# Editing a nanobody against an SH3b domain-containing protein

The target is an SH3b domain-containing protein from Paracoccaceae.

Target sequence: MRPHFAALLALMIATGCSAGSGAVVKGAGPDDLLKLREGPGLDRKIIIGLPDGTRLTRQNCVTTNGKVWCKVFLTDKPGVSGYVSADYLAHR

Starting nanobody, numbered sequentially along the chain: QVQLQESGGGLVQPGGSLRLSCAASGSTIKDYWMGWYRQPPGKQREWVATIFFLDFTLYADSVKGRFAISRDNAKNTVYLQMNDLKPEDTAVYYCNARNEDHRSWGQGTQVTVSS

A model of the two together, with the target as the first chain:
């Protein structure tokens, strides 16, 4: 048993995404869509575009090039998952 | 690229139903994420429903269970079946076609639900 790794794991968990599982797309506006992507980053392939009001279940988040990206799945269609910019997520 | 024409709006009593149609020309709708949005009086345009590839659909919470989006690729037309209409559903309804590169809006069709 390695207690040093347990301490680091707890710290990493504490610095990760702290929001609850429920989120909604907000701030994209009627003329734009939040892109659901295969990975974190604007260069990653777009799966679909999500309108404001789409319900998501948020998982872990990572920071890439100063932007926070969260792994999510569609609450109403859990088999559809990917990464979105956290800038457009609101707590539900 | 794609041009959109809505129809089917009108005046209806609460609890009633309407079916909106969105006829597309200039491109096939199968290449687009097709959606319905609405603009209530004095409010911003808001999302209603979207149909994606392979007829995967999503709905705004306010219409879930009452509205159904569908499409007929042979007629190049998208539909919005609206059931159990409420006064708060009163709005101009817009059809939208969107992909990575392009977006297009229809002219809108008025739906008025009056008690």
């Amino acid at each position: 048993m390695r207690p040093h790794f347990a301490a680091l794991l707890a710290l990493m968990i504490a610095t990760g995404c702290s929001a609850g599982s429920g989120a909604v797309v907000k701030g994209a506006g009627p003329d734009d869509l939040l892109k659901l992507r295969e990975g974190p980053g604007l260069d990653r392939k777009i799966i679909i575009g999500l309108p404001d009001g789409t319900r998501l279940t948020r998982q872990n988040c990572v920071t890439t090039n100063g932007k926070v990206w969260c792994k999510v799945f569609l609450t109403d269609k859990p088999g559809v998952s990917g990464y979105v910019s956290a800038d457009y997520l609101a707590h539900r | 690229q794609v041009q959109l024409q809505e129809s089917g709006g009108g005046l209806v009593q609460p609890g009633g139903s309407l079916r909106l149609s969105c006829a597309a020309s200039g491109s096939t709708i199968k290449d687009y994420w097709m959606g319905w949005y609405r603009q209530p009086p004095g409010k911003q345009r808001e999302w209603v429903a979207t149909i994606f590839f392979l007829d995967f659909t999503l709905y705004a919470d306010s219409v879930k269970g009452r509205f159904a989006i569908s499409r007929d690729n042979a007629k190049n037309t998208v539909y919005l079946q609206m059931n159990d209409l409420k006064p708060e559903d009163t709005a101009v309804y817009y059809c939208n076609a969107r992909n990575e590169d392009h977006r297009s809006w229809g002219q809108g069709t008025q739906v008025t639900v009056s008690s």

Every structure and binding outcome described here comes from computation, not measurement.

## 1. What does F56A/T57W do in CDR2?

F56A/T57W is predicted to bind far more weakly than the starting design, our first parent. The binder's Phe56 lies against target Leu74, Lys77 and Val80, while its Thr57 only grazes Lys77. Alanine gives up most of that greasy surface and tryptophan adds bulk next door. Either could hurt, and the model cannot place the variant reliably.

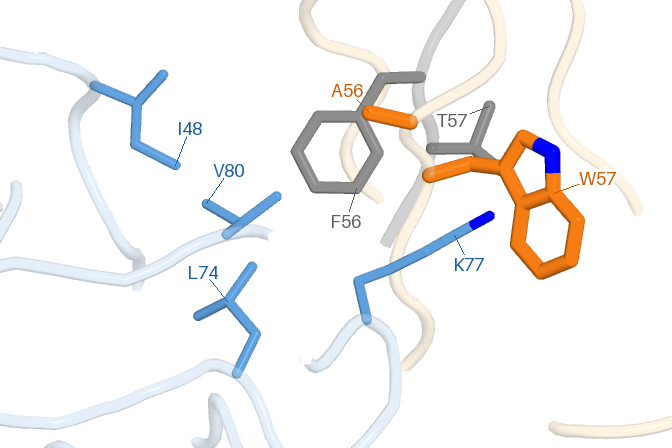
F56A/T57W near target Leu74, Lys77 and Val80, with old side chains gray, new ones orange and target residues blue. In every panel, a dashed line is a polar contact in that particular model; the text counts only contacts that most of the models share.

## 2. How does F52M/L58R fare?

With F52M/L58R, predicted binding is much weaker. In the parent's CDR2, Phe52 rests on target Ile48 and Leu58 on target Leu74. No dependable pose emerges, but trading a ring for a flexible chain and putting a charge beside a leucine could both spoil hydrophobic packing.

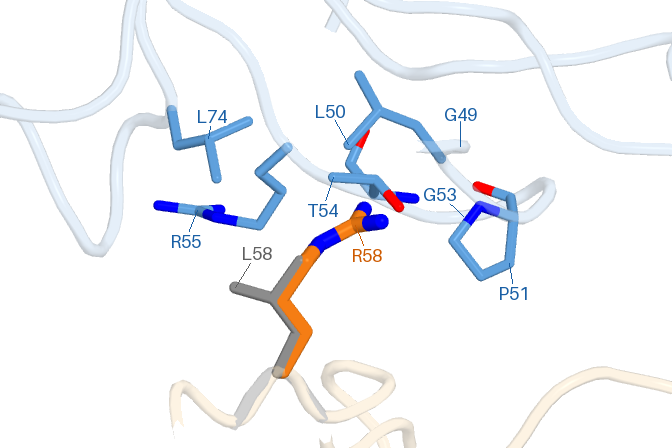
L58R near target Leu50, Arg55 and Leu74.

## 3. What happens with F52N/F56W/E100I/R103S?

F52N/F56W/E100I/R103S is far inferior by the score, and its docking is uncertain. Both CDR2 phenylalanines change, one becoming polar and one larger. In CDR3, the edits replace Glu100, which leans on target Ile46, and Arg103, which brushes target Asp31. The effects cannot be separated.

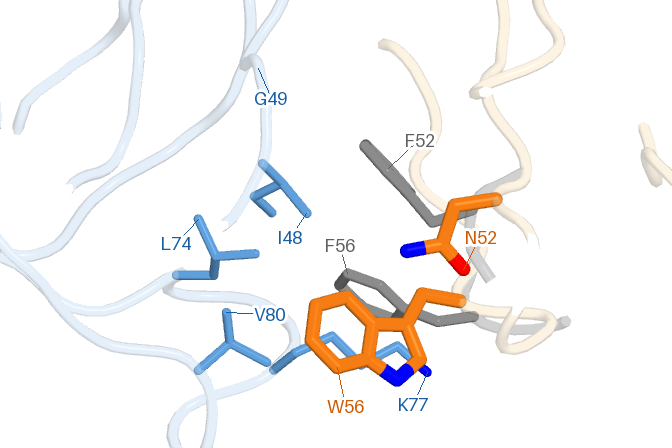
F56W and F52N near target Ile48, Leu74 and Lys77.

## 4. What comes of F56L/R103K?

F56L/R103K is predicted to bind more tightly and becomes the parent. The binder's Leu56 keeps contact with target Lys77 and Val80, though not Leu74. Where Arg103 hardly reached target Asp31, Lys103 forms a salt bridge with it and a hydrogen bond to its backbone. That pairing of opposite charges plausibly explains the gain, although leucine may contribute too.

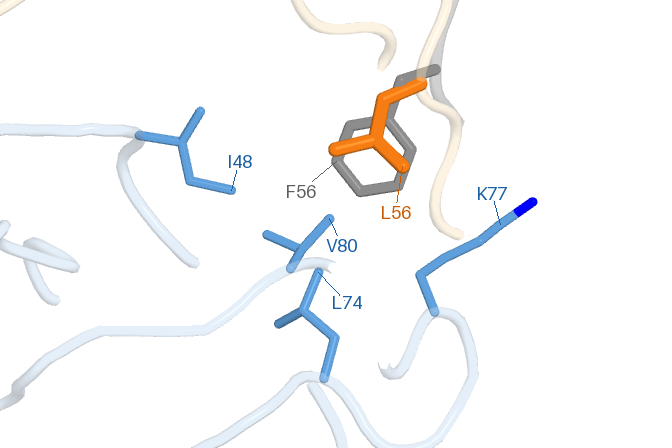
F56L near target Leu74, Lys77 and Val80.

## 5. Where does F52K/T57S lead?

After F52K/T57S, computed binding goes down sharply, with no convincing pose. The binder's Phe52 covers target Ile48 and Gly49, which offer lysine no countercharge. Serine at 57 is a mild change at a marginal contact, so lysine is the likelier cause.

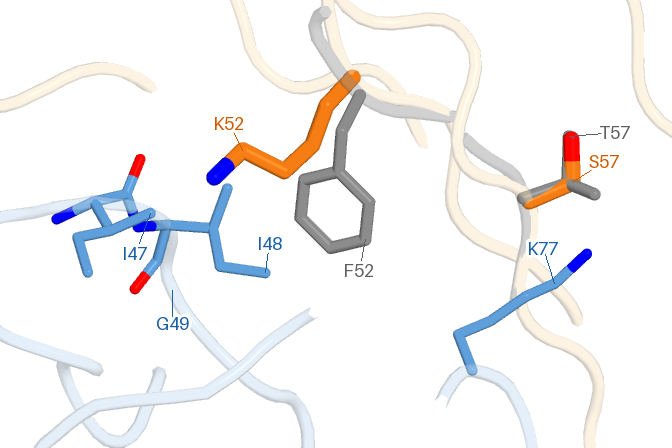
F52K/T57S near target Ile48, Gly49 and Lys77.

## 6. What is the effect of L56V/L58Y/R98N/E100P?

L56V/L58Y/R98N/E100P is predicted to bind much more weakly. The parent's Arg98 in CDR3 forms a salt bridge with target Asp32, hydrogen-bonds to the Asp31 backbone and lies on Leu33. It is replaced along with both CDR2 leucines, while proline constrains CDR3. Without a trustworthy pose, no single edit can be blamed.

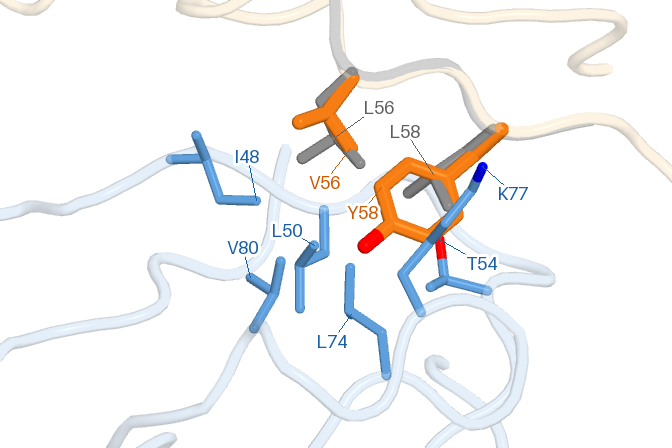
L58Y and L56V near target Leu74, Lys77 and Val80.

## 7. How does the target receive F52V/L56Y?

For F52V/L56Y, predicted binding is far weaker and the placement unresolved. Valine may be too short to cover target Ile48 and Gly49 as Phe52 does. Tyrosine also brings a larger, more polar group to the binder's contact with target Lys77 and Val80.

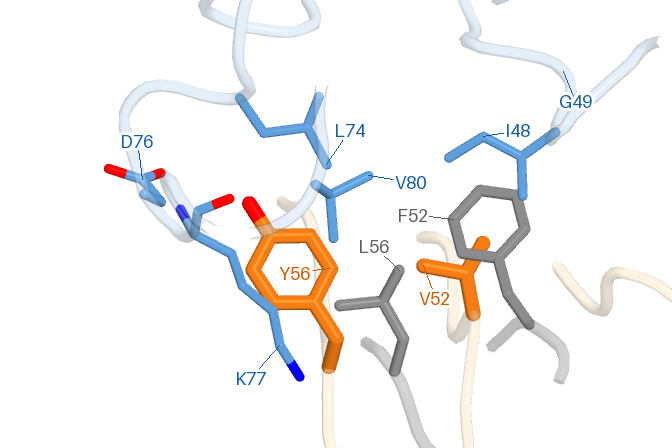
L56Y and F52V near target Ile48, Lys77 and Val80.

## 8. What does F53A/L56P change?

With F53A/L56P, computed binding goes down steeply. Binder position 53 has no stable target contact before or after. Pro56, however, only skims target Val80, whereas leucine pressed on both Val80 and Lys77. That lost packing, or a reshaped CDR2 backbone, could account for the drop.

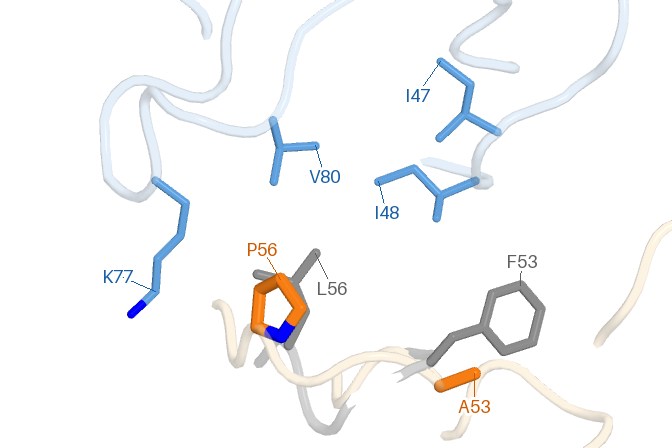
L56P and F53A near target Ile48, Lys77 and Val80.

## 9. What follows from W33S/F52V?

W33S/F52V is greatly inferior by the score and finds no reliable pose. Trp33, in the binder's CDR1, spreads across target Leu33, Ile46, Ile48 and Gly49, sharing the last two with Phe52. Shrinking both rings probably leaves this hydrophobic patch largely uncovered.

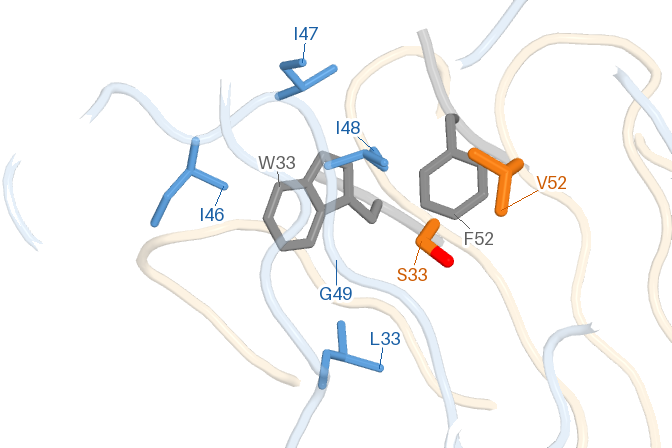
W33S/F52V near target Leu33, Ile46 and Ile48.

## 10. How does F53P/R98S turn out?

With F53P/R98S, predicted binding is stronger, and both edits are carried forward. The contacts do not readily explain why. The binder's Pro53 has no lasting target contact, and Ser98 gives up arginine's salt bridge and hydrogen bond, merely brushing target Leu33. Arg98 did sit near the like-charged target Lys35, so its removal may ease repulsion. Proline may also steady CDR2.

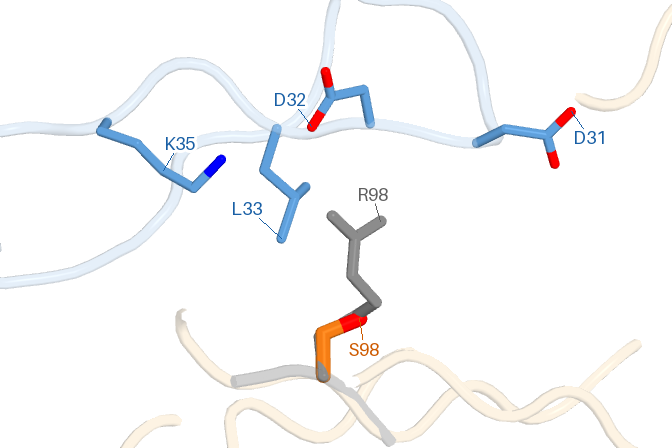
R98S near target Asp31, Asp32, Leu33 and Lys35.

## 11. What does L56N/L58G do to the fit?

L56N/L58G is predicted to bind far more weakly, with no clear docking position. The parent's two leucines meet target Leu74, Lys77 and Val80. A polar amide and a residue without a side chain probably cannot supply the same nonpolar surface.

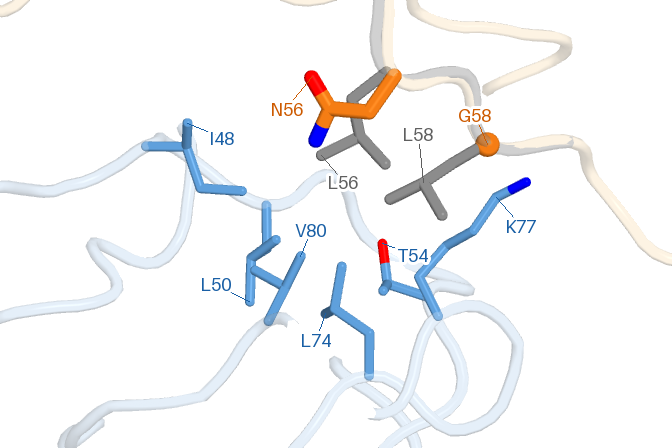
L56N/L58G near target Leu74, Lys77 and Val80.

## 12. What about T28S/I29V in CDR1?

T28S/I29V leaves predicted binding about the same, so the parent stays. Each edit trims one methyl group from the binder, and neither position consistently touches the target in either version.

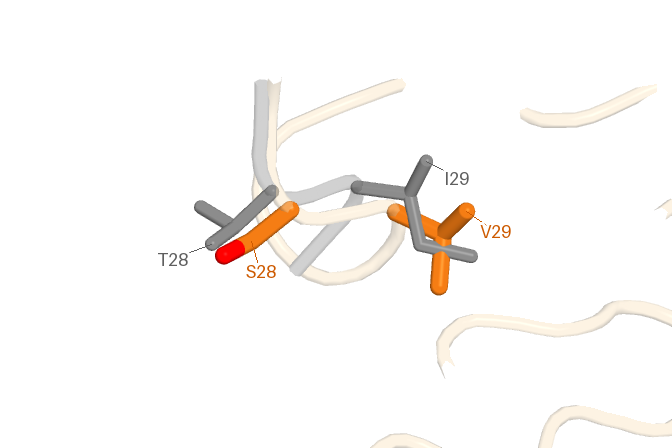
T28S/I29V, with no target residue close enough to be drawn.

## 13. How does T50L/F52W/L58I/S98Y perform?

With T50L/F52W/L58I/S98Y, computed binding goes down a long way, despite several new contacts. The binder's Leu50 settles on target Pro51, Trp52 extends from target Ile48 to Gly49 and Leu50, and Tyr98 lies on target Asp32 and Leu33. But Ile58 leaves target Leu74 for Pro51, and framework Trp47 loses target Gly53. The added bulk may shift the binder away from a better fit.

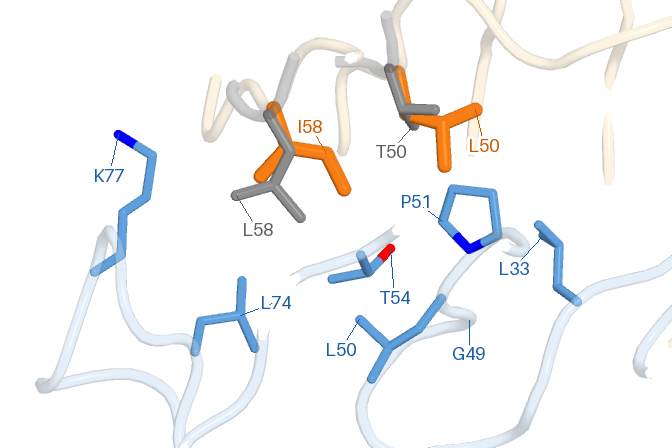
L58I and T50L near target Pro51, Thr54 and Leu74.

## 14. What difference does F52M/S98A make?

F52M/S98A is predicted to bind much more weakly. The contacts do not show why: the binder's Met52 still meets target Ile48, and Ala98 grazes target Leu33 as serine did. A flat, rigid ring may suit position 52 better than a flexible chain, though the lost serine hydroxyl could matter too.

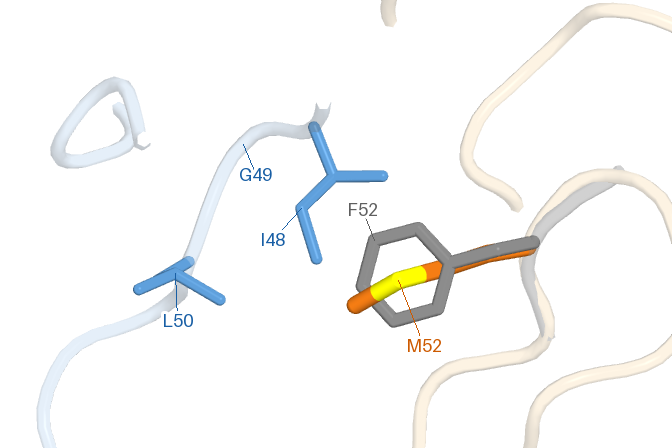
F52M near target Ile48, Gly49 and Leu50.

## 15. What results from F52I/L56R?

F52I/L56R is far inferior by the score, and its pose is in doubt. Isoleucine remains hydrophobic but lacks the flat face that Phe52 presents to target Ile48. Arginine at binder position 56 would put a positive charge near target Lys77, which may repel it.

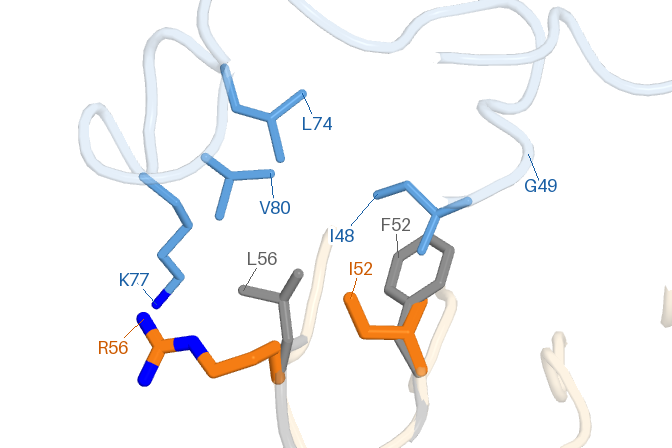
L56R and F52I near target Ile48, Lys77 and Val80.

## 16. How does T28S/I29V/F52Y/D55G compare?

T28S/I29V/F52Y/D55G is predicted to bind more tightly, and all four edits enter the parent. The binder's Tyr52 keeps the ring on target Ile48 and adds a hydrogen bond to the backbone of target Gly49, although Leu56 loses target Val80. The CDR1 pair made little difference in trial 12, which points toward the CDR2 edits. The new hydrogen bond is an appealing explanation, but Gly55, with no steady target contact, could help by changing the loop's shape.

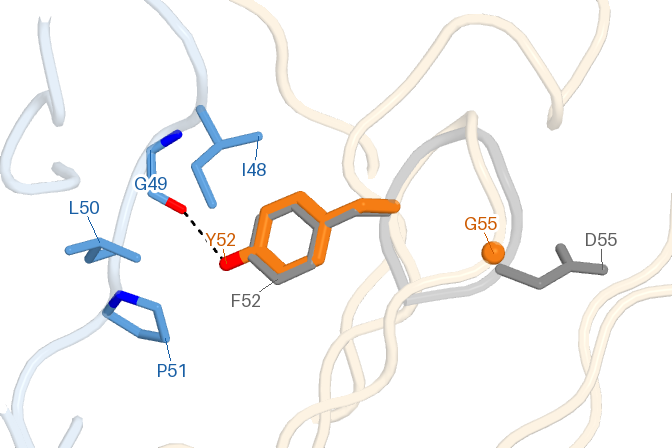
F52Y and D55G near target Ile48, Gly49 and Leu50.

## 17. What happens under Y52L/K103Y?

With Y52L/K103Y, predicted binding is much weaker, and no credible pose remains. Leucine has neither the ring for target Ile48 nor the hydroxyl for target Gly49. Meanwhile the binder loses Lys103, whose positive charge suits target Asp31. Either loss could contribute.

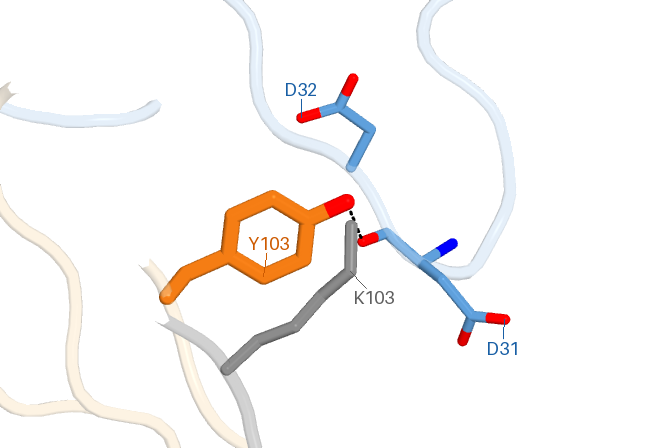
K103Y near target Asp31 and Asp32.

## 18. What does W33S/L58R bring?

After W33S/L58R, computed binding goes down heavily and the docking becomes uncertain. The parent's Trp33 spans target Leu33, Lys35, Ile46, Ile48 and Gly49, a surface serine is too small to cover. Arginine again replaces the leucine on target Leu74. Both edits appeared in earlier large losses, but neither is tested alone.

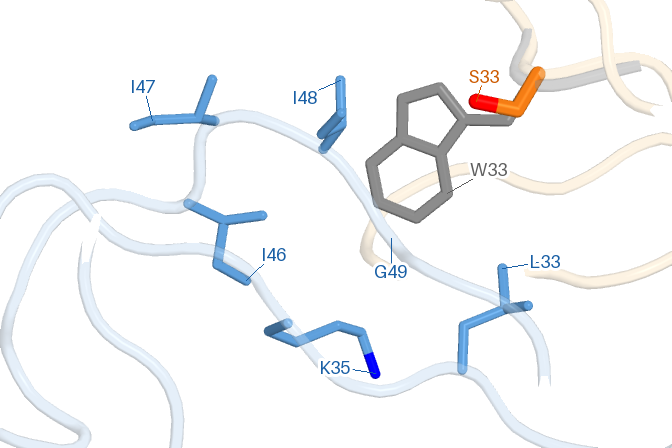
W33S near target Leu33, Lys35, Ile46 and Ile48.

## 19. Where does Y52F/L58K/E100M/K103H land?

Y52F/L58K/E100M/K103H is predicted to bind far more weakly, without a settled pose. Phenylalanine cannot make the hydrogen bond to target Gly49, but it served in earlier parents, so it is unlikely to explain everything. Lysine puts a charge by target Leu74, methionine alters the contact with target Ile46, and mostly neutral histidine replaces the lysine at target Asp31.

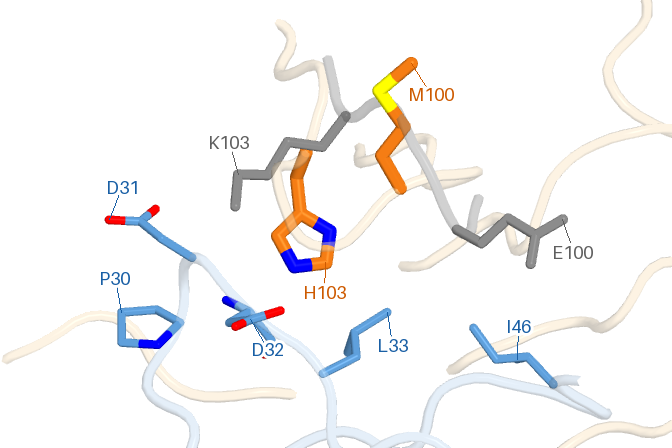
E100M and K103H near target Asp31 and Ile46.

## What does this target want from a binder?

The best design comes from trial 16 and carries T28S/I29V/F52Y/F53P/D55G/F56L/R98S/R103K. It is predicted to bind far more tightly than the start, with a confidently modelled interface.

Final nanobody: QVQLQESGGGLVQPGGSLRLSCAASGSSVKDYWMGWYRQPPGKQREWVATIYPLGLTLYADSVKGRFAISRDNAKNTVYLQMNDLKPEDTAVYYCNASNEDHKSWGQGTQVTVSS

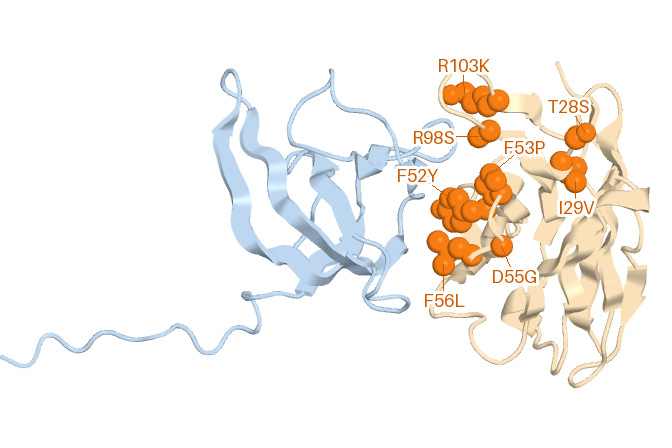
The final complex, with the target pale blue, the binder pale orange and side chains that differ from the start as orange spheres.

The predictions favor two aromatic residues over the target's surface around Ile48: a broad tryptophan at binder position 33, and a tyrosine at 52 that also hydrogen-bonds to the Gly49 backbone. They favor leucines at binder positions 56 and 58, against target Lys77 and Leu74, and lysine at 103 beside target Asp31. The binder's Glu100 stays on target Ile46, and a small serine suffices at 98.

The framework takes part too, though it is never edited. Its Trp47 lies on target Pro51, Gly53 and Thr54, its Asp61 meets target Arg55, and its Lys64 forms a salt bridge with target Asp76.

The predictions argue against shrinking the binder's Trp33, removing the ring at 52, replacing Leu58, putting polar or charged residues at 56, or adding bulk at several sites at once. Since every trial combines edits, these preferences are inferred from patterns rather than established one position at a time.